# Nanobody swaps against a Rotaria LCCL domain-containing protein

Target, an LCCL domain-containing protein from Rotaria: MIKYSFLATTSAVAAPSNMVGYRGNIGQSYIFLVTGSVSGAIWGTNIYTDDSNLGAAAVHAGVIQNNQAGLITVTMLAAQSSYTSTTRYGITSFSYGFWWGSYSITSATG

Starting nanobody, numbered sequentially: QVQLQESGGGLVQAGGSLRLSCAASGSTSSIISMGWYRQAPGKQREFVAISRDDEIYEAGSVKGRFTISRDNAKNTVYLQMNSLEPEDTAVYYCNVDKYFYTYWGQGTQVTVSA

A model of the two together, with the target as the first chain:
């Protein structure tokens, strides 16, 4: 099967501020052009609530640097029962209990 | 679809205070969070404060000086800004998250003179 919409990602899409609009698309991956930030609200470590700021989560996950524009792959994940606070790369995430949707981030150059 | 109307910006001297308001109208059911971001010239938009699921989260740079509050009956979020510094000068944007959508206001200018 040819996934035209996935392959059309040879052109990056400007990133949304968070992934709430993709909630429920568990297992789906999206490629965005993102500028890294240390100034967004995020909950979790490696797996983030889907309303976590995407540019800040990308820095916290170690995928891009602060103020770096770069391509990232975001994978939607199921609700998690908890999210752990950590400090990485100049940004501290918040902890939380149950949240309806989540995502993880990897480099788009894989 | 949600419309956001911000107010309360202006010019203030350092050490002063301002109160920002943002009223949400339209399809306001299922609003998850309401909050504030800001953007100074030449800088990235940065998180200021958010009211989310009955909890309040504040950026470290404004903690103790800014207070966010929310009136759910009016679908309105407020930002009380005290002890303002020239580095707080920015356009302040209201942000609202619903289940599938994120909305931004047009912004209100806050200018803090030395």
């Amino acid at each position: 099967m040819i996934k035209y919409s996935f392959l059309a990602t040879t052109s990056a899409v400007a990133a949304p501020s968070n992934m709430v609009g993709y909630r429920g698309n568990i297992g789906q991956s999206y490629i965005f052009l993102v500028t890294g930030s240390v100034s967004g609200a995020i909950w979790g470590t490696n797996i983030y609530t889907d309303d976590s700021n995407l540019g800040a989560a990308a820095v916290h996950a170690g995928v891009i640097q602060n103020n770096q524009a770069g391509l990232i792959t975001v994978t939607m994940l199921a609700a998690q029962s908890s999210y752990t606070s950590t400090t990485r790369y100049g940004i501290t995430s918040f902890s939380y209990g149950f949240w309806w949707g989540s995502y993880s981030i990897t480099s788009a150059t894989g | 679809q949600v419309q956001l109307q911000e107010s309360g910006g202006g010019l203030v001297q350092a050490g002063g205070s301002l109160r920002l308001s943002c009223a949400a109208s339209g399809s306001t059911s299922s609003i998850i969070s309401m909050g504030w971001y800001r953007q100074a010239p030449g800088k990235q938009r940065e998180f200021v404060a958010i009211s989310r699921d009955d909890e309040i989260y504040e950026a470290g740079s404004v903690k103790g000086r800014f207070t966010i509050s929310r009136d759910n009956a009016k679908n309105t979020v407020y930002l009380q800004m005290n002890s303002l510094e020239p580095e707080d000068t920015a356009v302040y944007y209201c942000n609202v998250d619903k289940y599938f959508y994120t909305y931004w206001g047009q912004g209100t200018q806050v200018t803090v003179s030395a």

Every structure and binding outcome described here was computed rather than measured.

## 1. Y57->F

In the binder's CDR2, Y57 rested against target W43 and F94. With Y57->F applied, predicted binding was greatly enhanced, and the variant became the parent sequence. F57 kept both contacts and added target Y96, which binder D53 stopped packing against. Shedding the hydroxyl probably let the ring settle better into this aromatic patch.

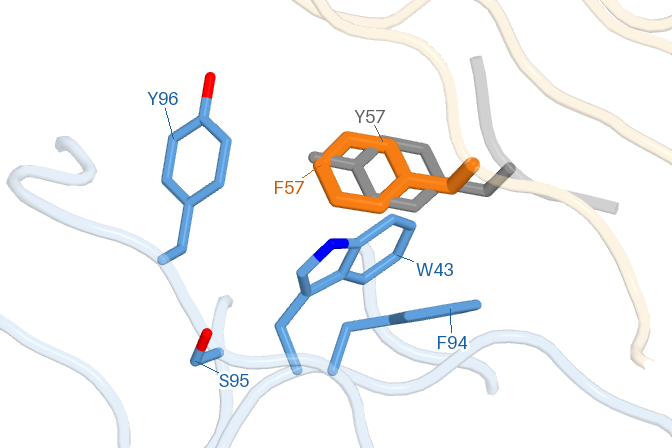
Y57->F, with the old side chain in gray, the new in orange, and target W43, F94, S95 and Y96 in blue. These views use one predicted model apiece and draw its polar contacts as dashes; only those that persist from model to model count as bonds in the text.

## 2. F57->I

Binder F57 lay against target W43, F94 and Y96. With F57->I, the binder was expected to bind far less tightly, and the parent sequence stayed. No reliable pose emerged, so a poor fit of the branched side chain could only be inferred.

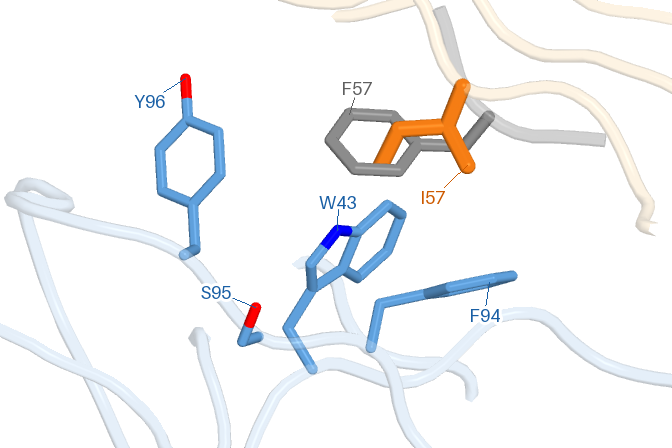
F57->I beside target W43, F94, S95 and Y96.

## 3. Y101->P

In the binder's CDR3, Y101 only grazed target V20. Benchmarked against the parent sequence, Y101->P ranked far lower for predicted binding and was dropped. P101 had no steady partner, while binder E46 lost target S39 and binder F100 lost target R23. Proline's constrained backbone may have distorted the loop.

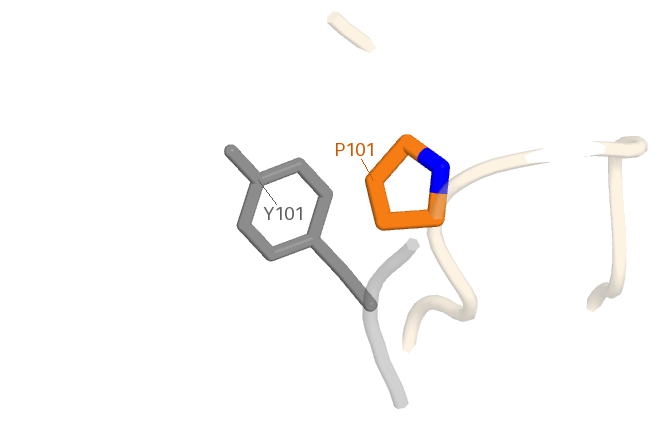
Y101->P, with no target residue near enough to draw.

## 4. Y99->R

Binder Y99, in CDR3, leaned on target R23 and made a backbone hydrogen bond to it. Under Y99->R, the interface was predicted to become much weaker, and tyrosine stayed. R99 merely brushed target V20, R23 and W100, and binder R52 lost its hydrogen bond to target T49. A positive charge beside R23 was probably a poor substitute for the ring.

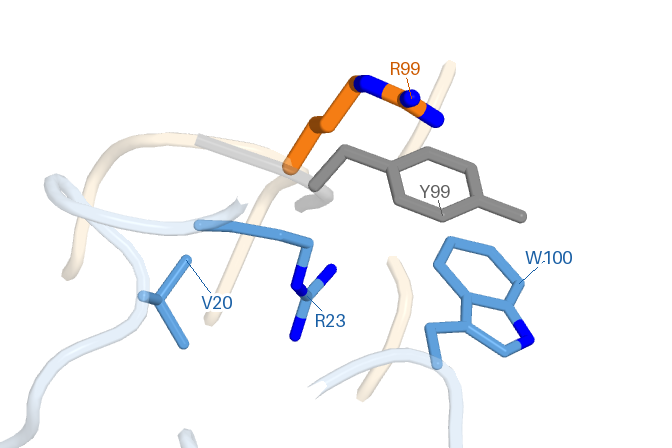
Y99->R beside target V20, R23 and W100.

## 5. D97->L

Binder D97, in CDR3, sat near another negative charge, target D51. After D97->L, the binder was predicted to hold the target more tightly than the parent sequence did, and the swap was kept. L97 packed against target V20, D51 and W99, although binder R52 lost its hydrogen bond to target T49. Relieved repulsion and added nonpolar contact likely outweighed that loss.

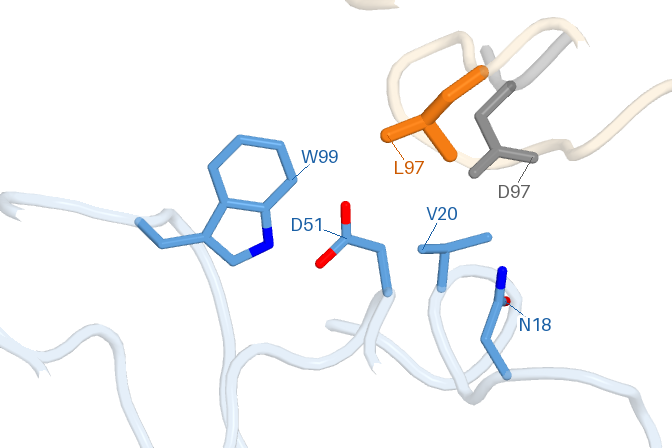
D97->L among target N18, V20, D51 and W99.

## 6. F57->S

The binder's F57 ring spanned target W43, F94 and Y96. With F57->S applied, predicted binding was reduced, and the swap was discarded. Serine retained only F94, apparently too small to cover the patch. A new backbone hydrogen bond between binder R52 and target Y96 did not compensate.

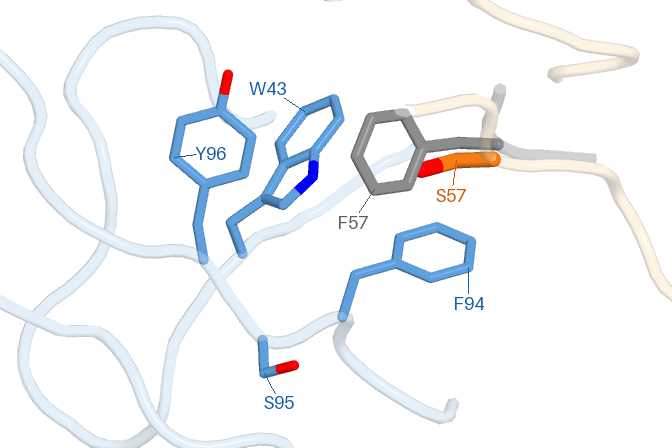
F57->S facing target W43, F94, S95 and Y96.

## 7. L97->P

Binder L97 nestled against target V20, D51 and W99. With L97->P, the binder was expected to bind far less tightly, so leucine remained. P97 only skimmed target N18. Binder I32 and Y99 lost target W100, and Y99 traded its backbone hydrogen bond with target R23 for one with G21. Binder R52 regained its bond to target T49, but lost packing and a reshaped CDR3 probably mattered more.

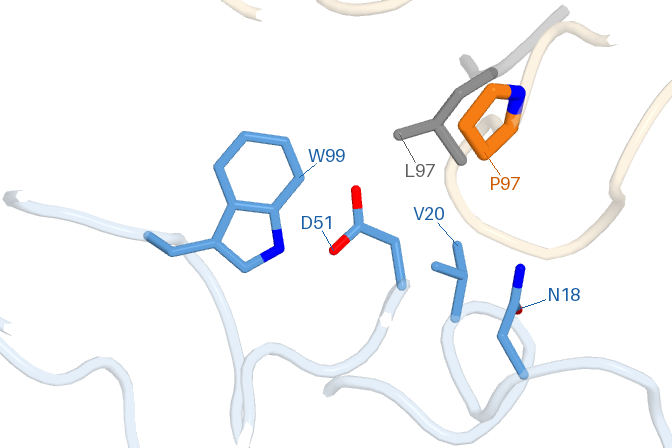
L97->P among target N18, V20, D51 and W99.

## 8. F57->I + T102->I

Binder F57 contacted target W43, F94 and Y96, while T102 in CDR3 hydrogen-bonded to target N18. Benchmarked against the parent sequence, F57->I + T102->I ranked far lower for predicted binding and was rejected. The variant could not be placed reliably. Isoleucine lacks threonine's hydroxyl, but F57->I alone had been very damaging in step 2, leaving the effect of T102->I unknown.

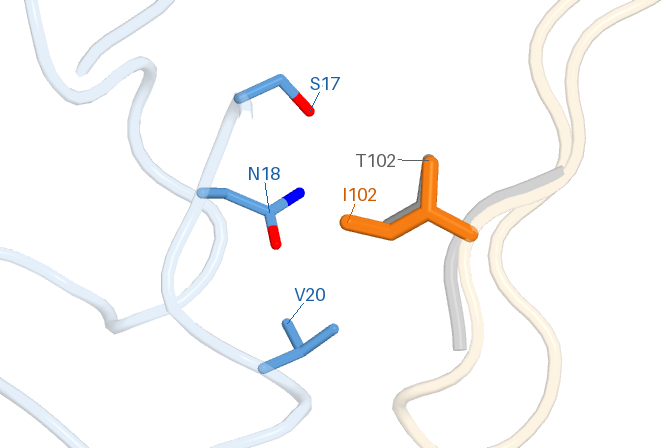
T102->I, laid onto the earlier design's pose, near target S17, N18 and V20.

## 9. R52->K + D53->M

In the binder's CDR2, R52 formed a salt bridge with target D51 and lay against W43, Y96 and W99; its neighbour D53 hardly reached target Y96. Under R52->K + D53->M, the interface was predicted to become stronger, and both swaps entered the parent sequence. K52 preserved the salt bridge and aromatic contacts, while M53 packed against target W99 and W100. Flexible, nonpolar methionine plausibly suited those tryptophans, though neither swap was tested alone.

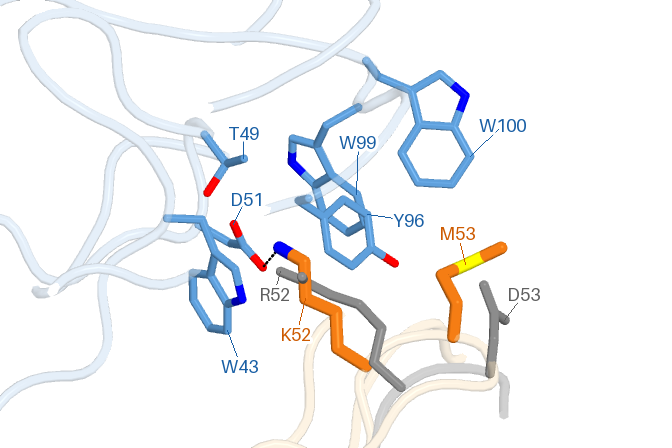
R52->K + D53->M with target W43, T49, D51, Y96, W99 and W100.

## 10. F57->L

Binder F57 still engaged target W43, F94 and Y96. After F57->L, the modelled hold on the target was looser than that of the parent sequence, which stood. Leucine kept W43 and F94 but missed Y96, suggesting that the ring's shape and reach mattered beyond its hydrophobicity.

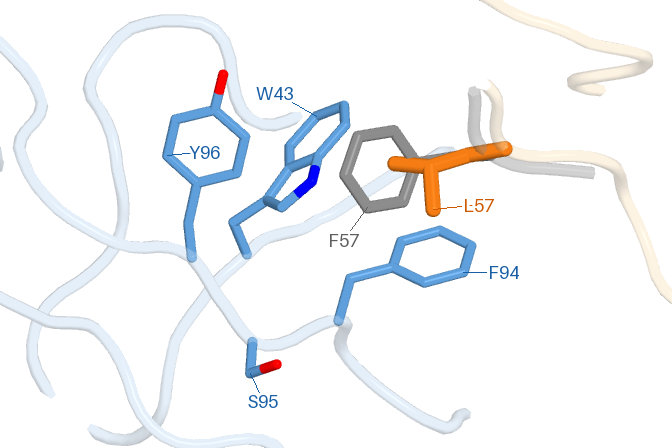
F57->L next to target W43, F94, S95 and Y96.

## 11. K52->H

Binder K52 paired with target D51 amid W43, Y96 and W99. With K52->H applied, predicted binding was sharply reduced, and lysine stayed. There was no dependable pose to inspect. Histidine, shorter and mostly uncharged, presumably could not sustain the salt bridge.

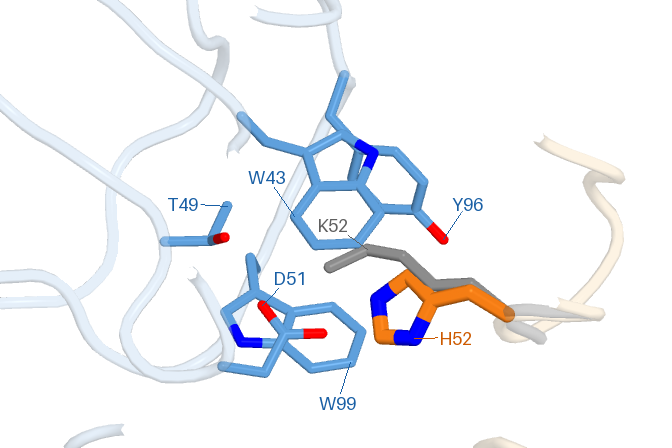
K52->H, laid onto the earlier design's pose, with target W43, T49, D51, Y96 and W99.

## 12. K52->F + L97->Y

Binder K52 bridged to target D51 and touched W43, Y96 and W99, while binder L97 met target V20, D51 and W99. With K52->F + L97->Y, the binder was expected to bind far less tightly, and neither swap was kept. The pose was uncertain. Lost charge pairing, crowding near D51, or both could have been responsible.

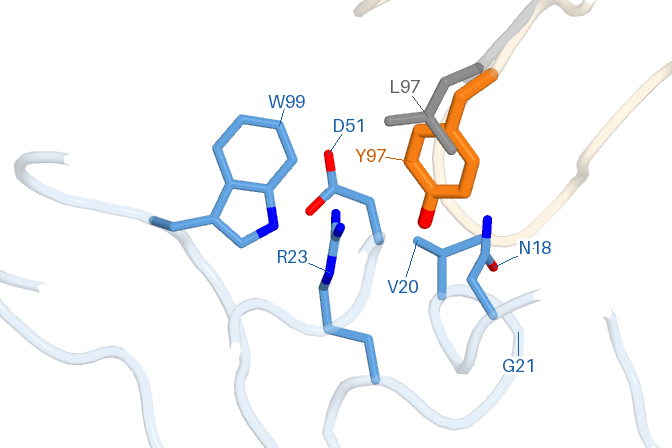
L97->Y, laid onto the earlier design's pose, with target N18, V20, G21, R23, D51 and W99.

## 13. I50->W

Binder I50, in CDR2, sat against target W43. Benchmarked against the parent sequence, I50->W ranked lower for predicted binding and was set aside. W50 still packed against W43, so the contacts did not explain the decline.

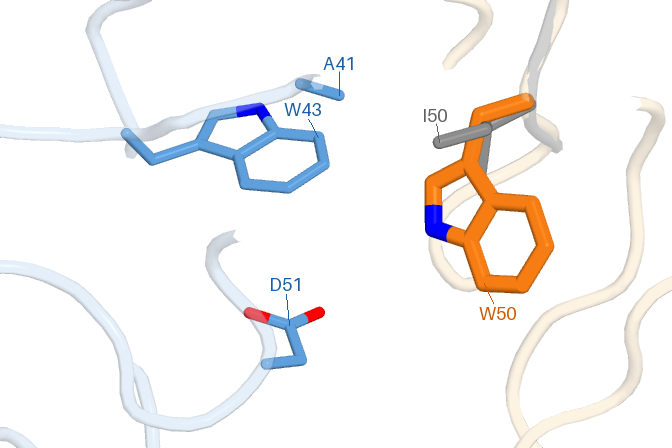
I50->W near target A41, W43 and D51.

## 14. E58->L

Binder E58, in CDR2, made glancing contact with target F94. Under E58->L, the interface was predicted to become neither appreciably stronger nor weaker, and the parent sequence was retained. L58 was just as marginal, suggesting that this side chain contributed little.

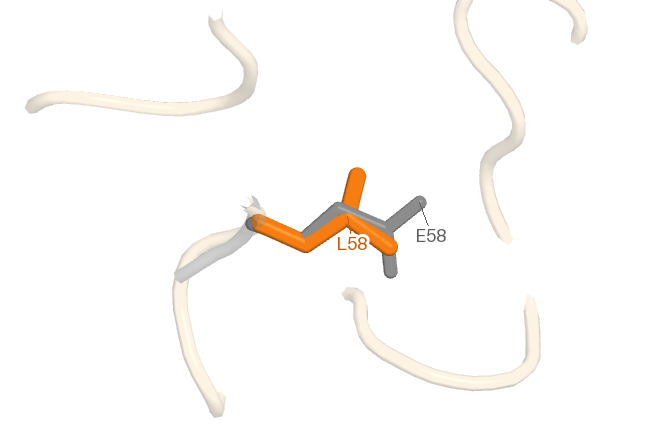
E58->L, with no target residue close enough to show.

## 15. Y101->L

Binder Y101 lightly touched target V20. After Y101->L, the binder was predicted to hold on about as tightly as the parent sequence, which stayed unchanged. L101 likewise grazed V20. The ring seemed dispensable, supporting a backbone explanation for step 3.

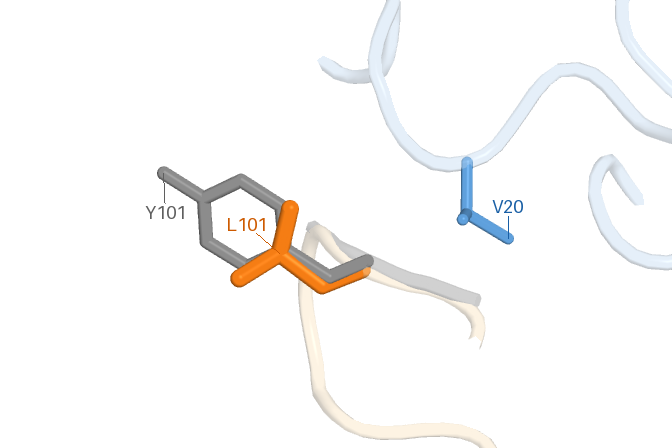
Y101->L near target V20.

## 16. L97->Y + T102->L

Binder L97 rested on target V20, D51 and W99, and binder T102 hydrogen-bonded to target N18. With L97->Y + T102->L applied, predicted binding was greatly reduced, and the pair was dropped. Y97 found no stable contact, while L102 lost the hydrogen bond and only brushed target S17 and N18. Either loss could have contributed.

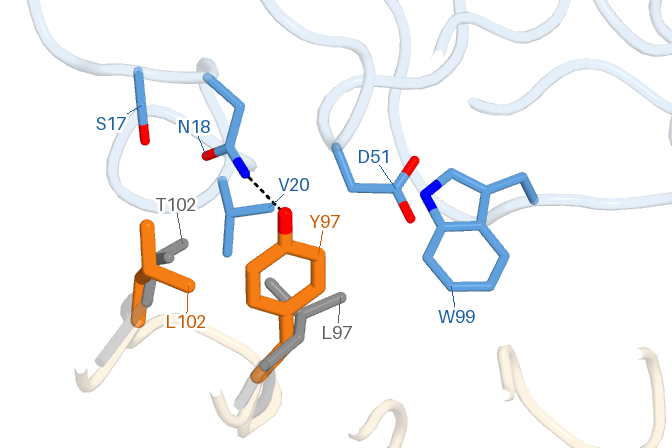
L97->Y + T102->L with target S17, N18, V20, D51 and W99.

## The best design and what the target wants

The best design carried R52->K + D53->M + Y57->F + D97->L. It ranked far above the start for predicted binding, with a confidently modelled interface.

Final sequence: QVQLQESGGGLVQAGGSLRLSCAASGSTSSIISMGWYRQAPGKQREFVAISKMDEIFEAGSVKGRFTISRDNAKNTVYLQMNSLEPEDTAVYYCNVLKYFYTYWGQGTQVTVSA

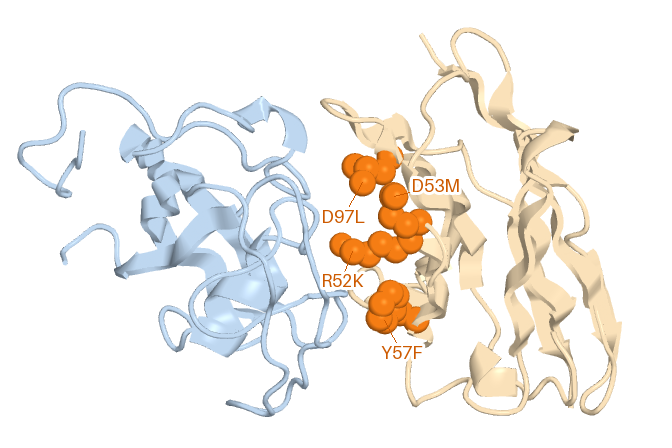
The final complex, with the target in pale blue, the binder in pale orange, and side chains changed from the start as orange spheres.

In the binder's CDR2, the predictions favored phenylalanine at 57 against target W43, F94 and Y96, and isoleucine over tryptophan at 50. They also favored a long, positive side chain at 52 to pair with target D51, best as lysine alongside M53, which covered target W99 and W100. In CDR3, they favored nonpolar leucine at 97 against target V20, D51 and W99, and tyrosine at 99 against target R23 and W100.

Other contacts persisted without being tested alone. Binder T102 hydrogen-bonded to target N18, binder I32 met target W99 and W100, and binder F100 met target R23. Framework residues Q44, E46 and F47 together engaged target G36, S39 to A41, N67 and F94.

The predictions disfavored a like charge at binder 97 or 99, near target D51 or R23 respectively. They also disfavored proline at binder 97 or 101, histidine at 52, and tyrosine, serine, leucine or isoleucine at 57. Binder positions 58 and 101 tolerated leucine with no clear gain.